The starting design is a helical minibinder of 92 residues, set against a pyridoxamine 5'-phosphate oxidase family protein (possibly a single domain of it) from an unclassified Streptomyces.

Target sequence: MFQTDGFRTLDRQECLRMLAQAPVGRVVYTRQALPAVLPVNFSLDSDASVVLCTSSVSDLLHAIDGVVVAFEADEFHAATRSGWSVVVTGRATAVTDPAEHERLSRTGPGSWMPLQNGVFVRIESELVTGRELNGALATQ

Starting design: SDLKKELEKLAKQFEKQFEKIKKEYEKKVKKNGASVEEKEKFKSQAEKLMIKFSMKFLKLVAEARKEGDEDLVEEIYEIMQKLEAQMEAAIQ

A model of the two together, with the target as the first chain:
């Protein structure tokens, strides 16, 4: 049932299904005591964690490694006024195992936009929340 | 501390291995002249080395964080940045 603002709450499995369709999202984190938002390529790993690739010397890596962050992905269609948004909240950890790095190099987000000196960061899906807007159910 | 000694060891190992790669490239340029293919090979070798060592440094960051040594965490990131800058300057 949609809420008064036109959104329906998605359960975890619906959220994960939506995330699998989007290759780009946004990391929400703290930089110099202020909120920061950075668009990133990502993939969803088999354990439902979010994996992103960043430079080993990036401000992003330094800010999020070992820290709880939020990750958001969405897709909205203005013409139909429909879409979805999913937020994953969890601890971000740099991938330090060479075997995992190699696997992610073949199957992860780096295969789309390879970075020089890229390392992977895994965000655990500790809390997953999502909302859907369905324009077909809305009156004009 | 033991982690600080490990950090110094890792930094020296990176510099030694990078210098070896750089010298081999310079020998090929001297012998055969500069080529796009040889420069790209040198760049690829250097980048792979940096990725390998970045994972070693980041593992050390995790250990320093477990010990609550935030000064060492910052020092490790500073050394990573310094080494990457040295690598980038050399592969230009």
């Amino acid at each position: 049932m949609f809420q008064t603002d036109g959104f329906r709450t998605l359960d975890r499995q619906e959220c994960l299904r939506m995330l699998a369709q989007a290759p780009v999202g946004r990391v929400v984190y703290t930089r110099q005591a202020l909120p920061a938002v950075l668009p990133v390529n990502f993939s969803l790993d088999s354990d439902a964690s979010v994996v992103l690739c960043t430079s080993s010397v990036s401000d992003l890596l330094h800010a999020i490694d070992g820290v709880v962050v939020a990750f958001e992905a969405d897709e909205f269609h203005a013409a139909t006024r429909s879409g979805w948004s999913v937020v994953v909240t969890g601890r971000a950890t740099a991938v330090t195992d060479p075997a995992e790095h190699e696997r992610l190099s073949r199957t992860g987000p780096g295969s789309w936009m390879p970075l020089q000196n890229g390392v992977f960061v895994r965000i655990e899906s500790e809390l997953v929340t999502g909302r859907e807007l369905n324009g077909a159910l809305a009156t004009q | 501390s033991d982690l600080k000694k490990e950090l110094e060891k890792l930094a020296k190992q990176f510099e030694k291995q990078f210098e070896k790669i750089k010298k081999e490239y310079e020998k090929k340029v001297k012998k055969n002249g500069a080529s796009v293919e040889e420069k790209e090979k040198f760049k690829s070798q250097a980048e792979k080395l940096m990725i390998k060592f970045s994972m070693k440094f980041l593992k050390l960051v995790a250990e320093a964080r477990k010990e609550g040594d935030e000064d060492l965490v910052e020092e490790i990131y500073e050394i990573m940045q310094k080494l990457e800058a040295q690598m980038e300057a050399a592969i230009q």

All structures and outcomes here are computed predictions, and none has been tested experimentally.

The binder meets the target with its second and third helices. Along helix 2, E47, M50 and I51 lie against the target's Q116 and N117 loop, with I51 also reaching target H101. Binder M55 rests on target T96, P98 and H101, binder L58 on target L61, A94 and V119, and binder K59 on target T96. The binder's S54 hydrogen-bonds to target S56, and its R65 forms a salt bridge with target D65.

From helix 3, binder E74 hydrogen-bonds to target H62, while binder Y77 leans on that histidine and bonds to target D65. The binder's M80 and E84 cover target S56 and V57, with E84 also bonding to target N117. Each trial makes substitutions in the reference, the best design so far, and is compared with it.

Is Y77->L a favourable change for binding the target? No, it is predicted to be strongly unfavourable. The binder's tyrosine offers a flat ring to target H62 and a hydroxyl to target D65. Leucine has neither, and the model can no longer place the binder reliably, which suggests that hydrophobic bulk alone is not enough here.

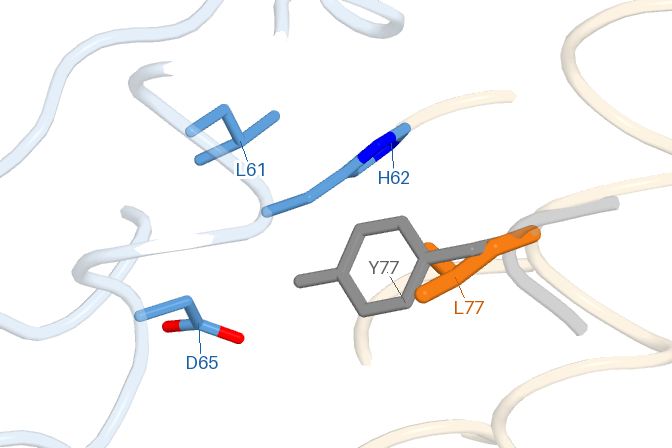
Y77->L beside target L61, H62 and D65, with the old side chain in gray, the new one in orange and target residues in blue. These views use one predicted model apiece and draw its polar contacts as dashes; the discussion ignores those that don't recur across predictions.

Is the I51->Y/R65->S/Y77->K variant predicted to bind more strongly? No, it appears to bind far more weakly. It enlarges the side chain next to target H101 and N117 and removes the arginine and tyrosine that hold target D65. No dependable binding arrangement emerges, and the blame cannot be assigned to any one substitution.

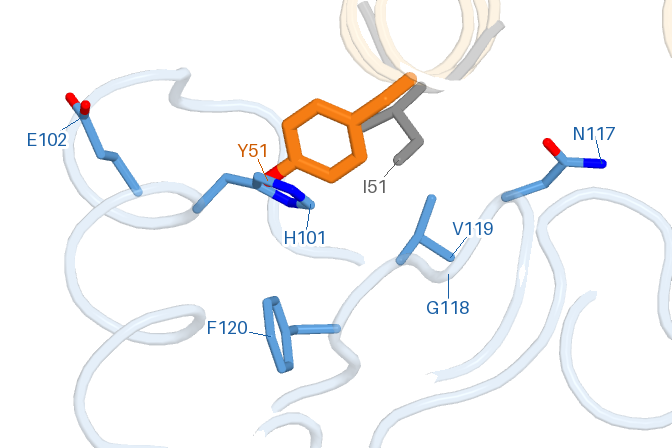
I51->Y, laid onto the reference pose, with target H101, E102 and N117 to F120.

Is the effect of E74->Q/Y77->E/E88->H on affinity enhancing, neutral or detrimental? Detrimental, in the prediction. Binder Q74 lets go of target H62, and the new E77 bonds to that histidine instead, leaving target D65 without the tyrosine's bond. Binder position 88 only grazes target N117 either way. Supplying an acid from a different position does not seem to make up for what is lost.

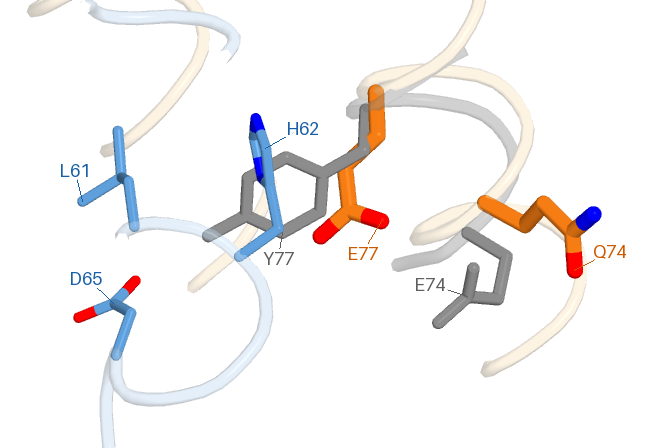
Y77->E and E74->Q with target L61, H62 and D65.

What happens to binding if M55->L is introduced? Predicted binding increases, and this variant becomes the reference. Leucine touches the same target residues as methionine, T96, P98 and H101, while binder Q81 gains contact with target V57. The contacts do little to explain the gain, though a less flexible side chain that favours helices may sit more firmly on this patch.

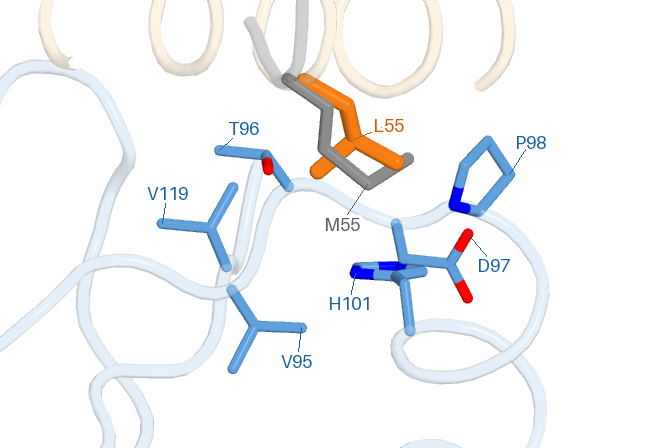
M55->L with target V95 to P98, H101 and V119.

Does the L55->Y variant show enhanced affinity over the reference? No, its computed affinity is greatly diminished. The tyrosine leaves target T96 and P98, reaches V119, and hydrogen-bonds to H101 and the backbone of F120. The binder shifts, losing contacts that include the bond from its S54 to target S56. The ring is probably too large to fit with the helix in its original place.

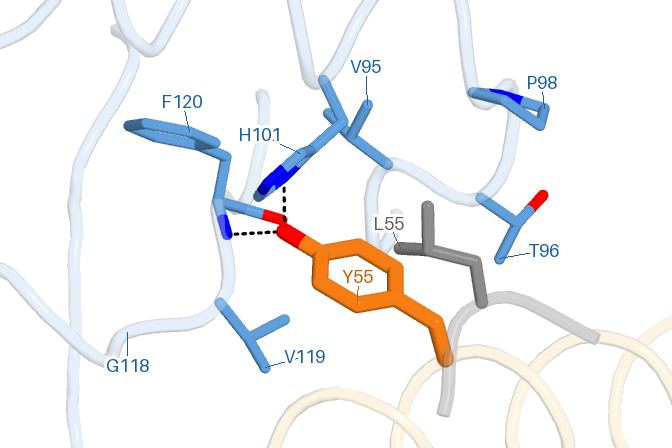
L55->Y with target V95, T96, P98, H101 and G118 to F120.

What does K59->N do to the binder's affinity? It is predicted to lower it sharply. Asparagine stays against target T96 and even adds a hydrogen bond to it. However, binder L55 slips off target P98, and the binder's hold on target S56 and Q116 is lost. Lysine's long, flexible chain may allow a spacing that the short amide cannot.

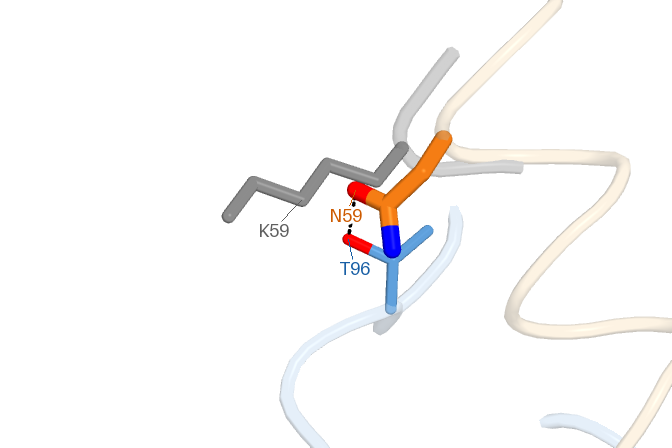
K59->N beside target T96.

Would E47->D/E74->D/Y77->F be favourable for binding? No, the prediction is unfavourable. The shortened binder D47 loses target Q116, although D74 still bonds to target H62. Binder F77 keeps a ring against target L61 and H62 and adds S58, but has no hydroxyl for target D65. Binder L55 also leaves target T96 and P98, so the cost may be spread across the interface.

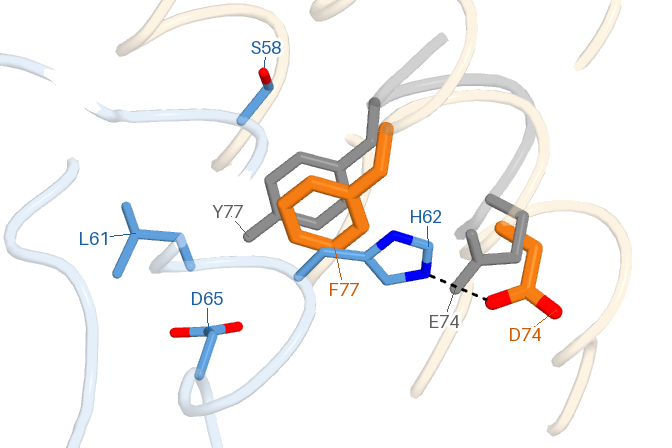
Y77->F and E74->D with target S58, L61, H62 and D65.

Is the L55->I/E74->D/E88->R variant expected to bind more strongly? No, it appears much weaker. Binder I55 keeps target T96 and H101 but misses P98, and binder E47 loses target Q116. The bond from binder position 74 to target H62 survives, and R88 stays at the fringe. Isoleucine branches close to the backbone and may fit less well than leucine, but this trial does not isolate it.

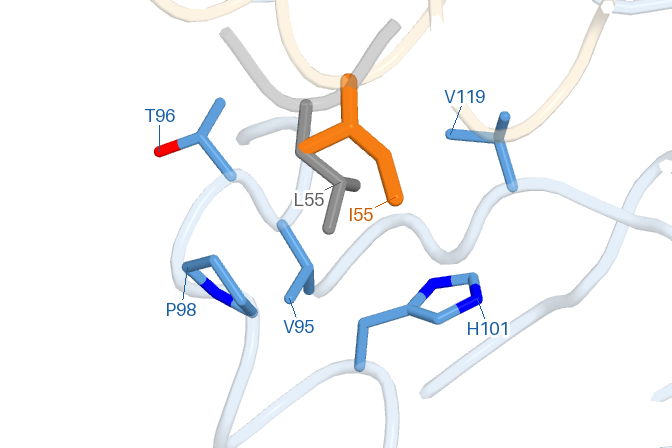
L55->I with target V95, T96, P98, H101 and V119.

How is I79->T best classed: enhancing, neutral or detrimental? Neutral, as computed, so the reference stands. This position on binder helix 3 makes no lasting contact with the target as either residue, which probably explains why a smaller, more polar side chain is tolerated.

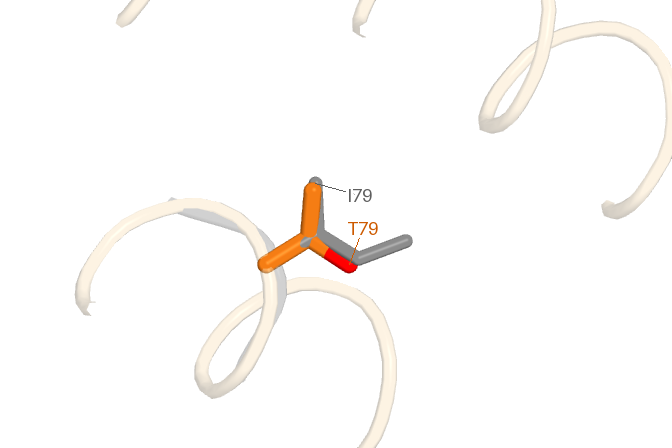
I79->T, with no target residue close enough to be drawn.

With L58->Y/R65->M/E74->D in place, what happens to binding? It decreases steeply in the prediction, and the binder's placement becomes uncertain. Binder L58 normally nestles among target L61, A94 and V119, where a tyrosine could be crowded. Methionine also lacks the polar group with which binder R65 holds the backbone of target D65. Either could contribute, as could the shorter acid at binder position 74.

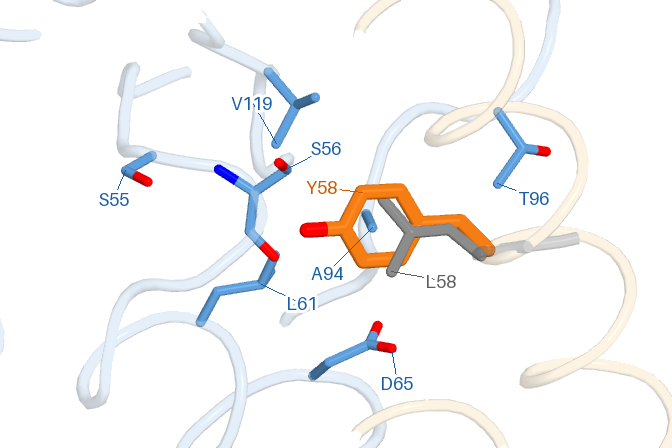
L58->Y, laid onto the reference pose, with target S55, S56, L61, D65, A94, T96 and V119.

Does E47->N/L55->W/Y77->H give higher affinity than the reference? No, modelled affinity is far lower, and no trustworthy pose is found. The substitutions alter the binder's contacts with target Q116, the P98 patch and H62 all at once. Since tyrosine alone fares badly at binder position 55, the still larger tryptophan is a reasonable suspect.

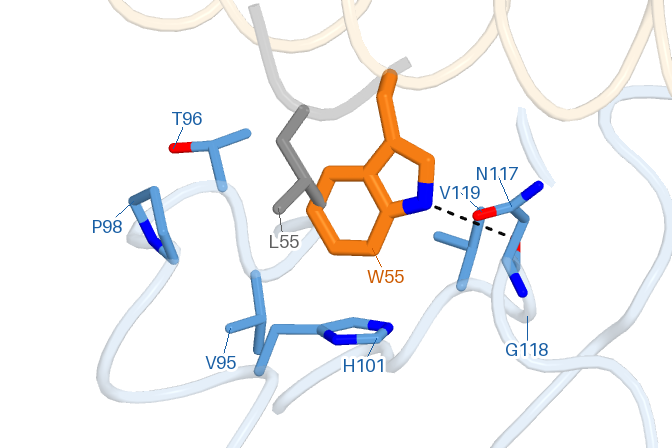
L55->W with target V95, T96, P98, H101 and N117 to V119.

What does L55->T/Y77->Q/E84->W do to affinity? It lowers predicted affinity drastically, leaving the model unsure where the binder sits. Threonine offers less hydrophobic surface to the target's P98 patch, glutamine removes the ring beside target H62, and tryptophan adds bulk near target V57. Their separate effects cannot be told apart.

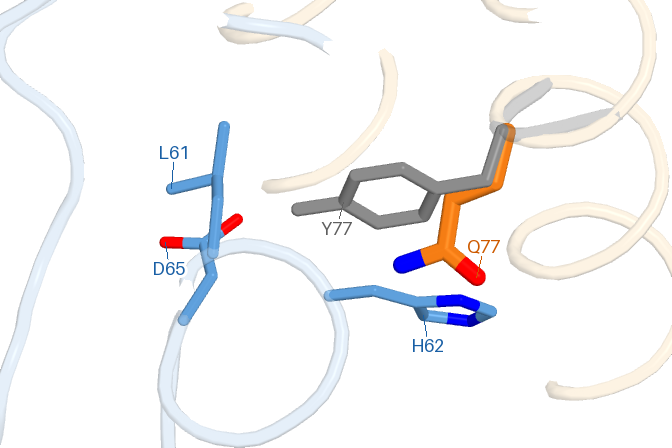
Y77->Q, laid onto the reference pose, with target L61, H62 and D65.

Is I51->N a favourable change? No, it is computed to be very unfavourable. Isoleucine lies against target H101 and N117, whereas asparagine keeps N117 and hydrogen-bonds to H101 and the backbone of G118. Meanwhile, binder L55 loses target T96 and P98, and binder Y77 loses target L61. The new polar bonds appear to be a poor trade for nonpolar packing.

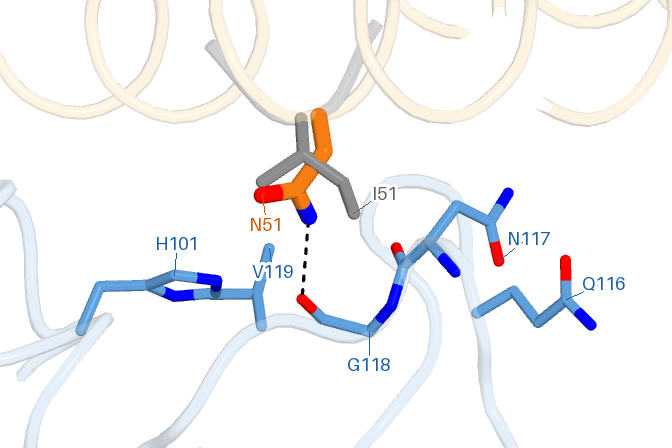
I51->N with target H101 and Q116 to V119.

Is the K59->F variant predicted to bind more strongly? No, it appears to bind far more weakly. Phenylalanine fails to keep lysine's contact with target T96, and the binder moves, taking its I51 away from target H101 and N117. With both a short amide and a rigid ring doing poorly, lysine's reach, flexibility or charge seems to matter here.

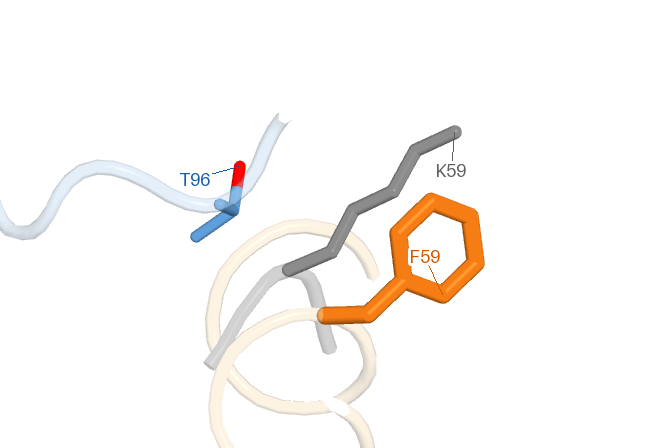
K59->F with target T96.

Is E47->Q/Y77->V/M80->Y enhancing, neutral or detrimental? It is predicted to be severely detrimental. Binder Q47 loses target Q116, and V77 stays near target L61 and H62 without bonding to D65. Binder position 80 moves from target S56 to V57 and L61. The pose changes and the bond from binder S54 to target S56 breaks, perhaps because bulk is redistributed along helix 3.

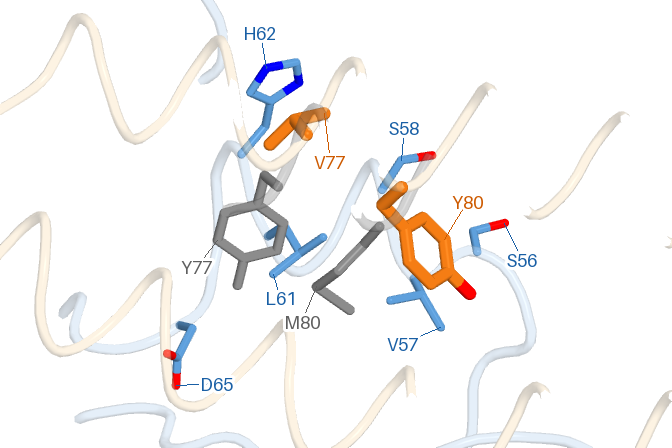
Y77->V and M80->Y with target S56 to S58, L61, H62 and D65.

What happens to binding on introducing E74->H? Predicted binding decreases. The new histidine still hydrogen-bonds to target H62 and also rests against it, so the contacts do not explain the decline. A negatively charged carboxylate may simply be a better partner for the target's histidine.

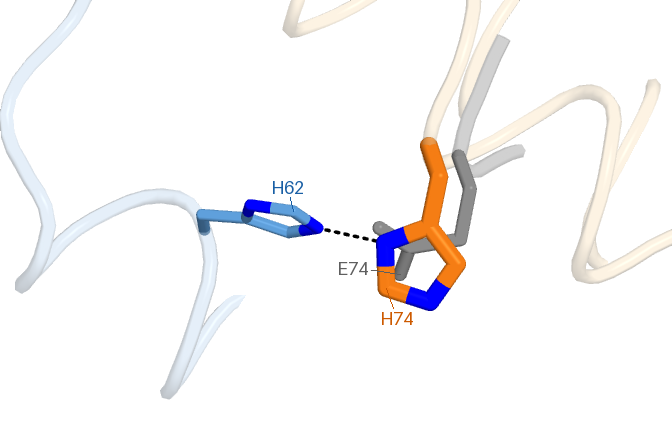
E74->H beside target H62.

Does the F18->L/E47->N/Q81->K variant show enhanced affinity? Yes, predicted affinity is enhanced, and all three substitutions enter the reference. Binder position 18, on helix 1, has no stable target contact, and N47 keeps the contact with target Q116. Binder K81 remains against target V57 and adds a salt bridge to target D59. That charge pair is a plausible source of the gain, although Q81->K is not tested alone.

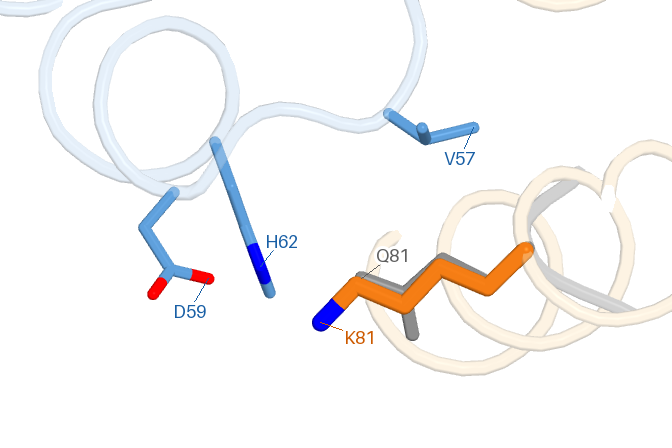
Q81->K with target V57, D59 and H62.

What does D2->A/E38->I/E84->F do to affinity? Nothing meaningful: computed affinity holds steady, and the reference is unchanged. Binder positions 2 and 38 lie outside the interface. Binder F84 touches target V57 as the glutamate does, and binder K81 picks up a bond to target H62. In this combination, an aromatic ring at position 84 is tolerated without clear benefit.

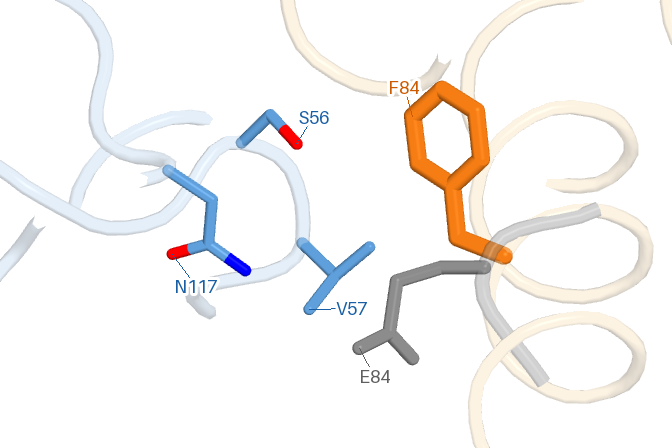
E84->F with target S56, V57 and N117.

Would V61->K be a favourable change for binding? Yes, it is predicted to be favourable, and it is kept. The binder's valine only brushes target D65, whereas the longer lysine hydrogen-bonds to target H62. Binder Y77 trades its bond to target D65 for bonds to target D59 and the backbone of V57, and binder K81 loses its salt bridge. The gain probably reflects this reorganised polar network as well as the lysine's own bond.

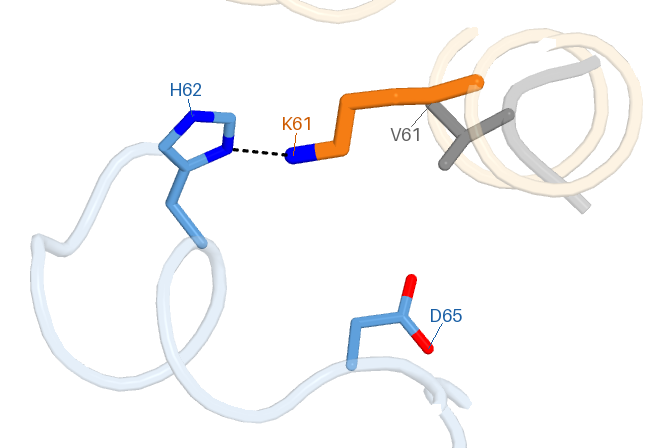
V61->K with target H62 and D65.

This variant is the best design overall, carrying F18->L/E47->N/M55->L/V61->K/Q81->K. It is predicted to bind far better than the starting design, and its interface is modelled with confidence.

Final design: SDLKKELEKLAKQFEKQLEKIKKEYEKKVKKNGASVEEKEKFKSQANKLMIKFSLKFLKLKAEARKEGDEDLVEEIYEIMKKLEAQMEAAIQ

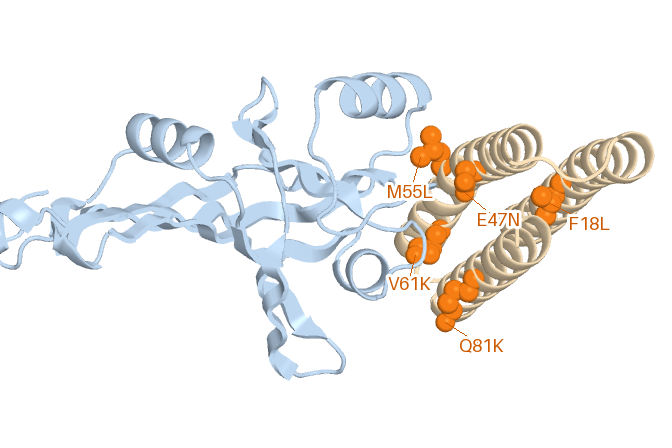
The final complex, with the target in pale blue, the binder in pale orange and side chains that differ from the start as orange spheres.

For this target, the predictions favour medium-sized hydrophobic side chains along binder helix 2: isoleucine at 51 against target H101 and N117, leucine at 55 on target T96, P98 and H101, and leucine at 58 against target L61 and V119. Lysine at binder position 59 suits target T96, and the binder's S54 keeps its bond to target S56 in every improved design.

Around target H62, they favour side chains with reach and hydrogen-bonding ability: lysine at binder position 61, glutamate at 74 and tyrosine at 77, with R65 paired to target D65. Every variant lacking that tyrosine is predicted to bind worse, though only leucine is tested alone. The binder's M80 and K81 cover target V57, while positions 79 and 84 appear more forgiving.

The predictions argue against large aromatics at binder position 55, a small polar residue at 51, asparagine or phenylalanine at 59, and histidine at 74. They also warn against judging a substitution by its new hydrogen bonds, since several variants gain one and still fare much worse as the surrounding packing slips.